Student: The target is a bacterial DUF559 domain-containing protein, with this sequence: MRYRRIRGTTPEIEAAARRLRANLTPAEATLWEALKGKQLDGFKFRCQHPVEQFILDFYCPSYKLVVEIDGEIHRDRQEYDQARTEKLETLGYRVIRFSNDEVIHNLGDVLERIRAQLRSP

The starting design is a 68-residue minibinder: MSEEEKKELAAFILKLSRKYGFSKEETKRALKVAESGFPKYKNLDAILAWANNYFQVIYEYRQKKKKQ

In silico complex, binder last:
Amino acid sequence: MRYRRIRGTTPEIEAAARRLRANLTPAEATLWEALKGKQLDGFKFRCQHPVEQFILDFYCPSYKLVVEIDGEIHRDRQEYDQARTEKLETLGYRVIRFSNDEVIHNLGDVLERIRAQLRSP
Amino acid sequence: MSEEEKKELAAFILKLSRKYGFSKEETKRALKVAESGFPKYKNLDAILAWANNYFQVIYEYRQKKKKQ
């Protein structure tokens, strides 16, 4: 029975996070190159960070800021994305989302919008 | 992902859909979302774990809305 292997345990989520870090999408790689090494105003970000049963695209611990890159905008994902955001906010996280296109073609604006979140205590 | 792995994912999604009481249209939606995430995860076990989370999170969200 598959429920024993995939019950969403911490080891399984951590393994998934490691695999994701090894295989970033182009947009994820683009943003990570700009965030890694405290490049954005000295703030530390982590990529593909596991929290509970979620894997966060990018996470800044100092502000509990989650930065998510949404894939193709589908009506099919709207409820899930809203449910995910509400759950994370209930846990005390702030969530800001960008499309792949914004990251690839408007990285400067993406970074300024992230920076604005970091200036807001 | 192999054709065999794709079939295993679909079967798992159908099982979860029945468990959480999703309609046929919602089941198709869940499969579509899972398939769009497949290149990102690169591993069947990771995708299956994600699928389980997907249904649980939506189910909890809907139950919360019903109480409001």

How does it sit on the target?

Tutor: It has three helices, but no reliable placement on the target. All structures and binding effects here are computational predictions, not experimental measurements. Each mutant is compared with the parent, meaning the best design so far.

Student: What does E8W/Y61H do to the strength of the complex?

Tutor: It is predicted to weaken it, so the starting design stays. The binder trades an acid in helix 1 for a bulky aromatic, and a tyrosine in helix 3 for a smaller ring. Neither design docks convincingly, so contacts cannot explain the loss.

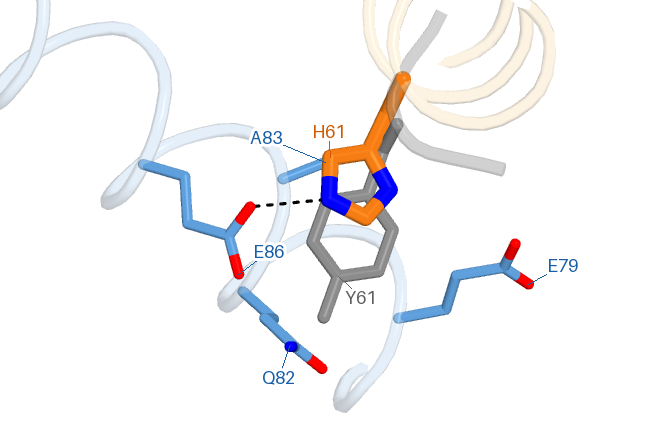
Y61H near target Glu79, Gln82, Ala83 and Glu86, with the old side chain gray, the new one orange and target residues blue. Here and below, any dashes link polar atoms that lie close in one sampled model; some don't hold up in repeat predictions, and the text doesn't count them.

Student: Does K32R/A49L improve binding?

Tutor: Yes, it is a predicted improvement and becomes the parent. The binder now has a defined position. Its Arg32, in helix 2, forms a salt bridge with target Asp76, while Leu49, in helix 3, rests against target Glu12 and Ile13. A charge pair and a larger hydrophobic side chain could both help anchor it, but their contributions cannot be separated.

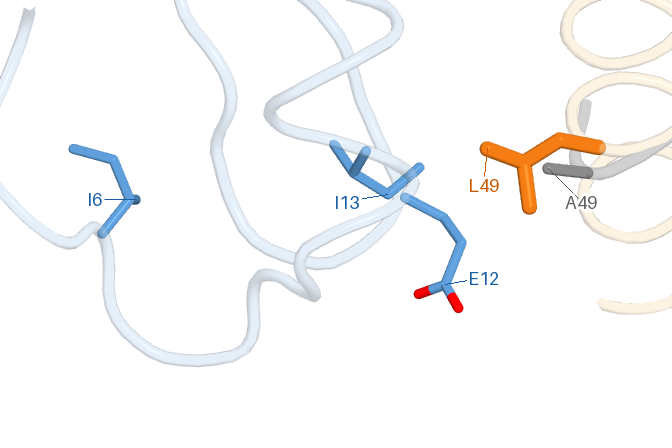
A49L beside target Ile6, Glu12 and Ile13.

Student: Which binds more strongly, R32N/V33L/K40L/V57I or the parent?

Tutor: The parent, in the predictions. Binder Asn32 loses the bridge to target Asp76. In a binder loop, Leu40 still touches target Leu20 but gives up lysine's bridges to Glu28 and Asp57. Binder Leu33 keeps valine's contacts with target Asp76 and Arg77, while Ile57 keeps target Phe54 and Ala83 but loses Tyr80. Binder Trp50 also leaves Tyr80, and Leu49 leaves target Glu12. Lost charge pairs and poorer packing may both contribute.

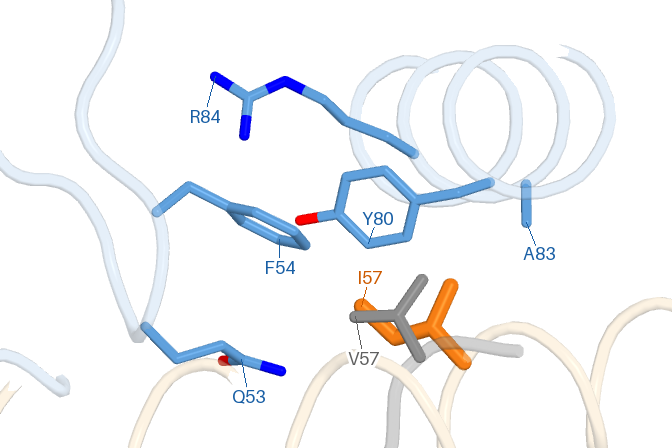
V57I among target Gln53, Phe54, Tyr80, Ala83 and Arg84.

Student: How does R29H/K40A affect the complex?

Tutor: It is predicted to weaken it greatly. In the parent, Arg29 of helix 2 lies against target Asp76, and Lys40 reaches target Leu20, Glu28 and Asp57. The mutant has no dependable placement at all. Alanine cannot pair with those acids, which is a plausible cause, though neither mutation is tested alone.

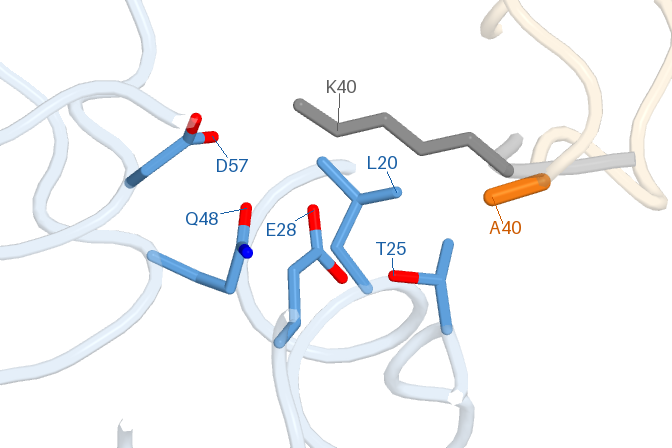
K40A laid onto the parent's pose, near target Leu20, Thr25, Glu28 and Asp57.

Student: Is Y54R/K64I an improvement?

Tutor: No, it is a large predicted regression, and the docking again becomes uncertain. In the parent's helix 3, Tyr54 lies against target Tyr80, whereas Lys64 only grazes target Glu86 and Thr90. Replacing an aromatic contact with a flexible, charged side chain seems the likelier problem, but that is an inference.

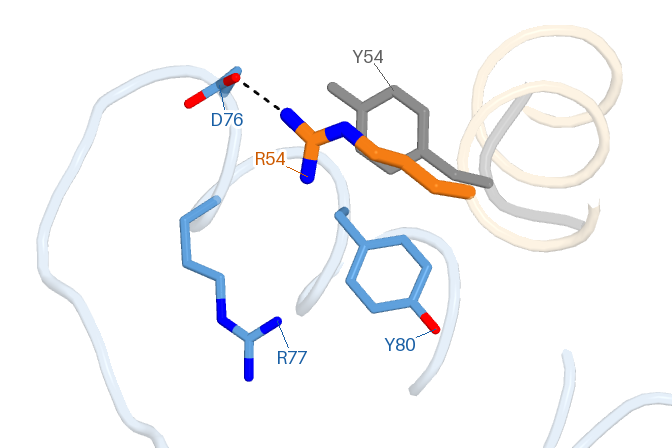
Y54R near target Asp76, Arg77 and Tyr80.

Student: How does K40R/I58V rank against the parent?

Tutor: The mutant is predicted to bind more strongly and is carried forward. Binder Arg40 keeps target Leu20 and the Glu28 bridge, loses Asp57, and adds contact with Thr25 and a backbone hydrogen bond with Asn23. In helix 3, Val58 touches target Glu79 and Tyr80 as isoleucine does. Binder Tyr41 also gains target Ala16, and binder Arg62 gains Glu79. Arginine's broad, hydrogen-bonding tip may suit this target loop, although the smaller valine could help too.

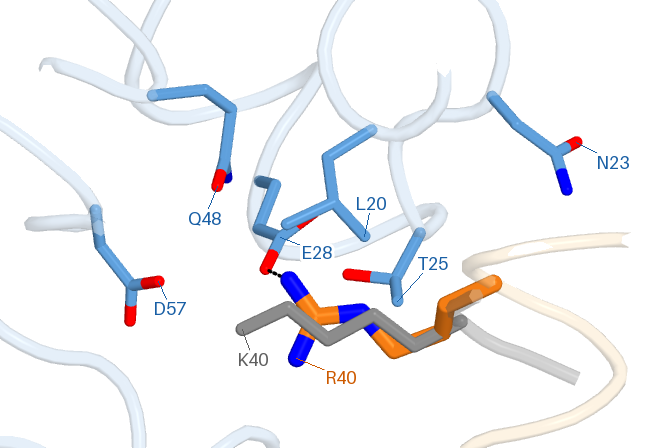
K40R among target Leu20, Asn23, Thr25, Glu28 and Asp57.

Student: What does A46D do to binding?

Tutor: It strengthens predicted binding, giving a new parent. Ala46, in the binder's helix 3, only brushes target Ala16. Aspartate sits against that residue and forms a salt bridge with target Arg19. The new pairing apparently outweighs the losses nearby: binder Arg40's hydrogen bond with target Asn23, binder Tyr41's contact with Ala16, and binder Asn43's with Arg19.

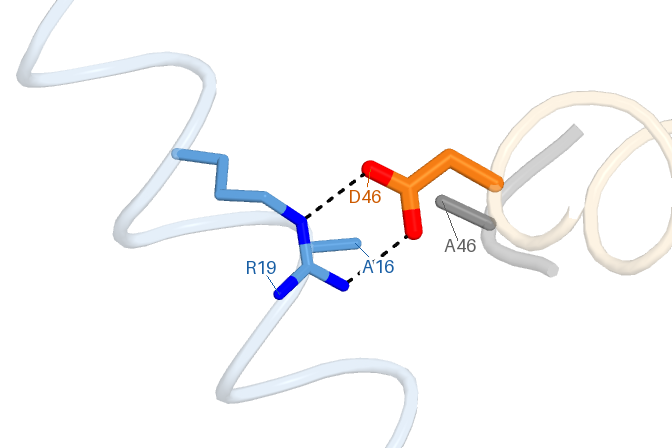
A46D beside target Ala16 and Arg19.

Student: Does S2T/G21E bind better?

Tutor: No, computed binding is neither better nor worse, and the parent stays. Both positions lie in binder loops and make no lasting contact with the target before or after, so the added methyl group and charge probably have nothing to engage.

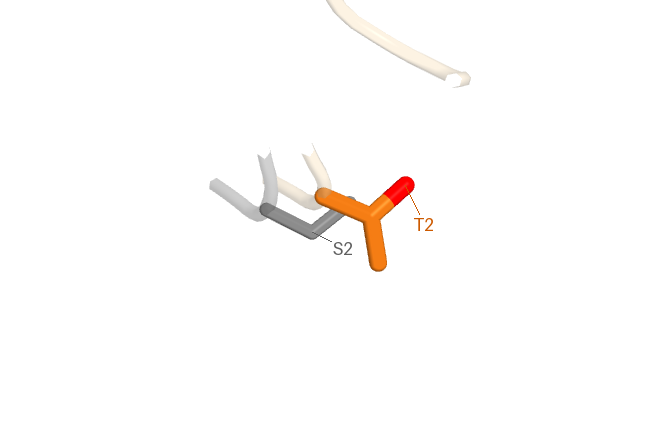
S2T, with no target residue close enough to draw.

Student: Which is stronger, S2T/K6L/G37Q/Y41L or the parent?

Tutor: The mutant appears stronger in the predictions, and all four mutations are kept. Binder Thr2 and helix 1's Leu6 stay off the target, like the residues they replace. Gln37, in helix 2, adds a faint touch on target Arg77, and loop residue Leu41 meets target Leu20 just as tyrosine does. These contacts hardly explain the gain. Replacing glycine might steady the helix, but no single mutation can be credited.

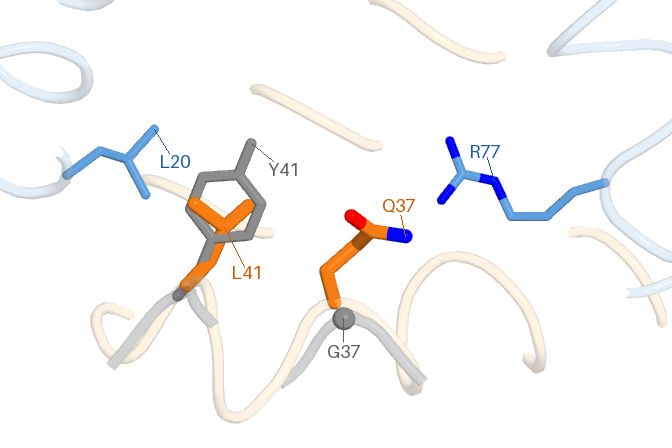
Y41L and G37Q with target Leu20 and Arg77.

Student: What effect does S23N/I47V have on the complex?

Tutor: Nothing notable is predicted, so it is set aside. Neither the binder's loop position 23 nor its helix 3 position 47 engages the target in either design. Binder Asp46 loses its packing against target Ala16, with no evident cost.

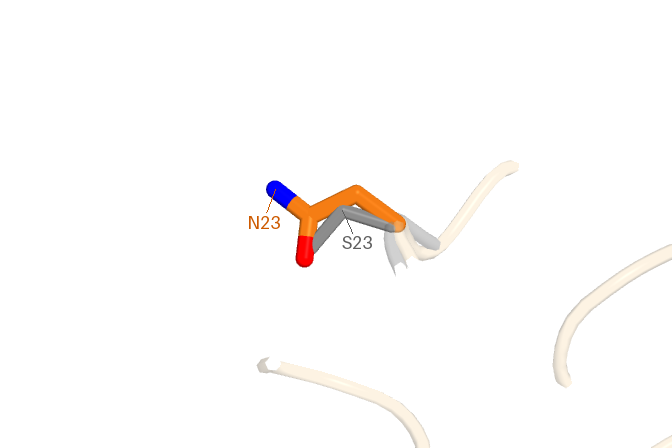
S23N, with no target residue near enough to show.

Student: Does D46A/E60R represent an improvement?

Tutor: No, predicted binding is far worse. Binder Ala46 loses both target Ala16 and the Arg19 bridge. Further along helix 3, the parent's Glu60 pairs with target Lys87, whereas Arg60 puts a positive charge beside that lysine. Lost attraction and new repulsion probably add up, and a regained contact between binder Arg62 and target Glu79 does not compensate.

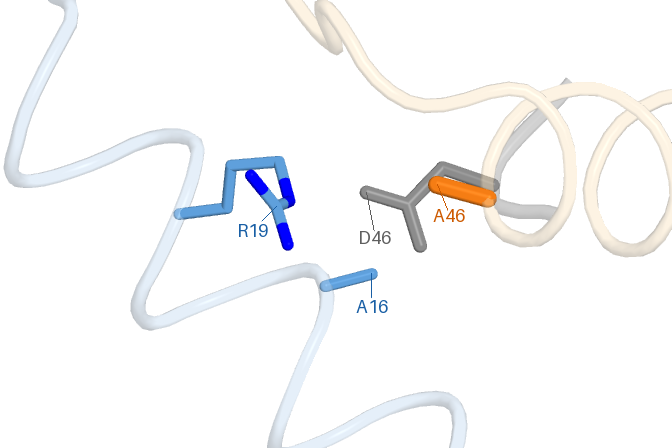
D46A beside target Ala16 and Arg19.

Student: Where does R29V/R32Y rank against the parent?

Tutor: The parent is expected to bind more strongly. Binder Val29 still lies against target Asp76, but Tyr32 only skims target His74 and Asp76, with no salt bridge. As with asparagine at this position, the result suggests that a neutral side chain serves this acid less well than arginine, although neither replacement comes alone.

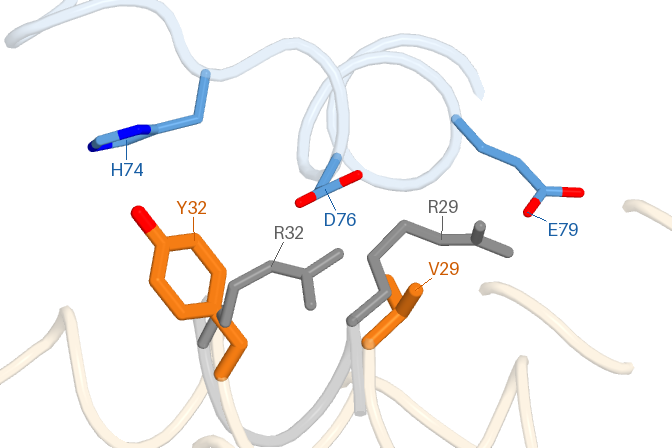
R29V and R32Y near target His74, Asp76 and Glu79.

Student: What does F12Y do to the strength of the complex?

Tutor: Nothing notable in the predictions, so the parent stays. Phe12, in the binder's helix 1, has no persistent target contact, while tyrosine's hydroxyl reaches the backbone of target Ile6. A hydrogen bond at the edge of an interface may do little more than replace one with water.

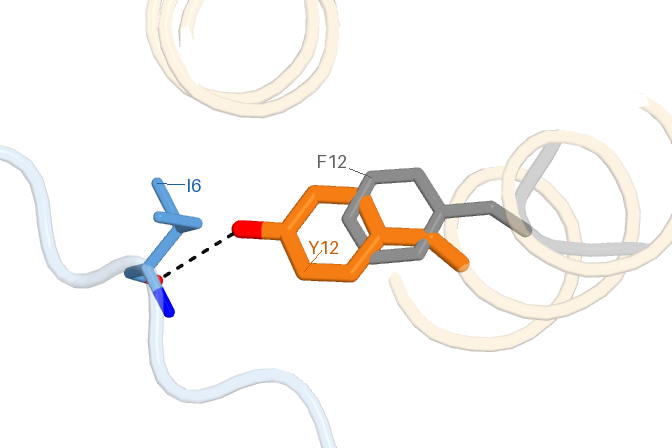
F12Y beside target Ile6.

Student: Is R40V a better binder?

Tutor: No, it is a predicted regression. Binder Arg40 lies along target Leu20 and Thr25, hydrogen-bonds to the Asn23 backbone and bridges to Glu28. Valine retains only glancing contact with Leu20 and Thr25. This mutation isolates the position and, in line with the leucine and alanine mutants, suggests that it needs reach and positive charge.

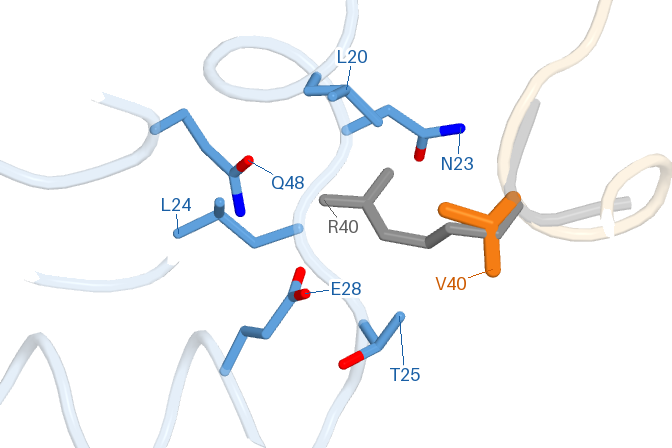
R40V among target Leu20, Asn23, Thr25 and Glu28.

Student: Which binds more strongly, R29H/K42Q/N53Q/E60D or the parent?

Tutor: Neither; they are modelled as equivalent, and the parent is retained. Binder His29 keeps contact with target Asp76 and adds a hydrogen bond to its backbone, while loop residue Gln42 grazes target Asn23 as lysine does. At binder position 53, in helix 3, glutamine still touches target Gln53, but swaps a hydrogen bond to that backbone for one to target Tyr80 and also reaches target Phe54. The shorter binder Asp60 loses the bridge to target Lys87. Gains and losses may cancel. Histidine being tolerated here also points toward K40A as the trouble in R29H/K40A.

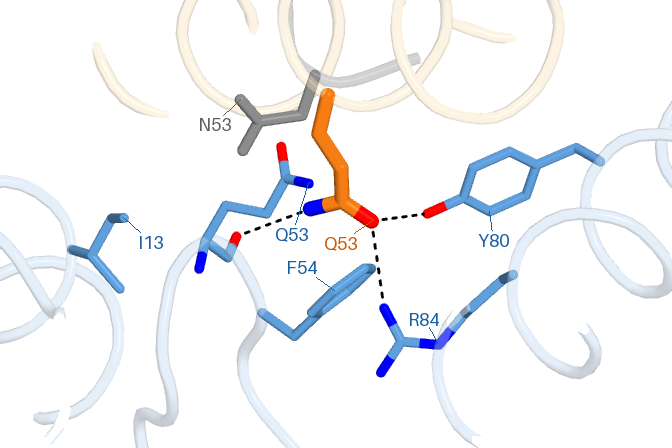
N53Q among target Ile13, Gln53, Phe54, Tyr80 and Arg84.

Student: How does D46Y/L49N/N53S/E60W change binding?

Tutor: It is predicted to weaken it. Binder Tyr46 covers target Ala15 and Ala16 but forfeits the Arg19 bridge, and polar Asn49 keeps target Glu12 but loses hydrophobic Ile13. Binder Ser53 preserves asparagine's contacts. Trp60 exchanges a salt bridge for packing against target Glu86, Lys87 and Thr90. Binder Val57 also gains Lys87, and binder Lys64 bridges to Glu86, yet the extra contact seems not to replace well-matched charge and hydrophobicity.

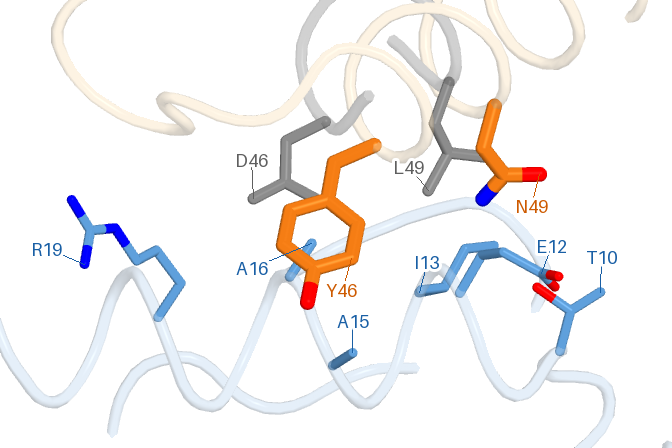
L49N and D46Y near target Glu12, Ile13, Ala15, Ala16 and Arg19.

Student: Does K42R improve on the parent?

Tutor: No, predicted binding is about the same, and it is not kept. Lysine and arginine at this binder loop position carry the same charge, and both merely brush target Asn23.

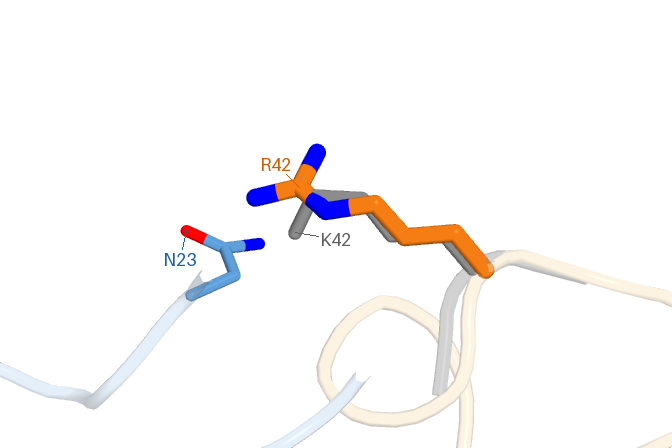
K42R beside target Asn23.

Student: Which design is best overall?

Tutor: The one carrying S2T/K6L/K32R/G37Q/K40R/Y41L/A46D/A49L/I58V, which has a confidently modelled interface and far better predicted binding than the start. Its sequence is: MTEEELKELAAFILKLSRKYGFSKEETKRALRVAESQFPRLKNLDDILLWANNYFQVVYEYRQKKKKQ

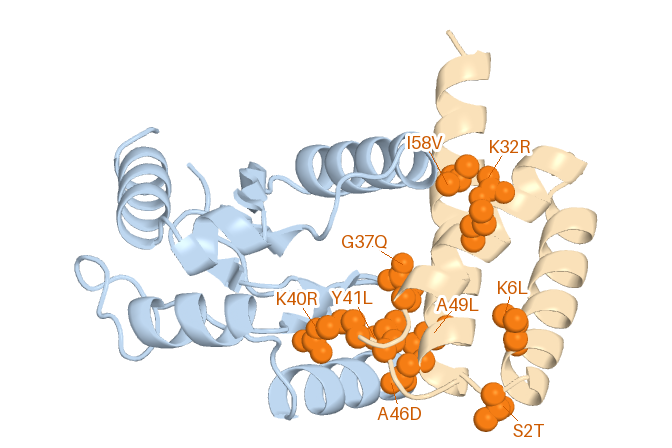
The final complex, with the target pale blue, the binder pale orange and side chains that differ from the start as orange spheres.

Student: What does this target want from a binder?

Tutor: The predictions favor a hydrophobic helix face surrounded by complementary charges. On the binder's helix 3, Trp50, Tyr54, Val57 and Val58 gather around target Tyr80, Leu49 meets target Ile13, and Tyr61 lies along the target helix, hydrogen-bonding to Gln82. Binder Val33 and Leu41 add packing on target Arg77 and Leu20, respectively.

The best-supported charges are a long, positive side chain at binder position 40, facing target Glu28, and aspartate at 46, facing target Arg19, since single mutations test both. Binder Arg32 opposite target Asp76 also looks favorable, though only from combined mutations. Binder Glu60 pairs with target Lys87, a bridge that one mutant loses without net cost, and binder Arg62 pairs with target Glu79.

The predictions disfavor mutants that neutralize binder positions 32, 40 or 46, put polar or charged residues at 49 or 54, or set a positive charge beside target Lys87. Extra bulk or a peripheral hydrogen bond is no guarantee of stronger predicted binding.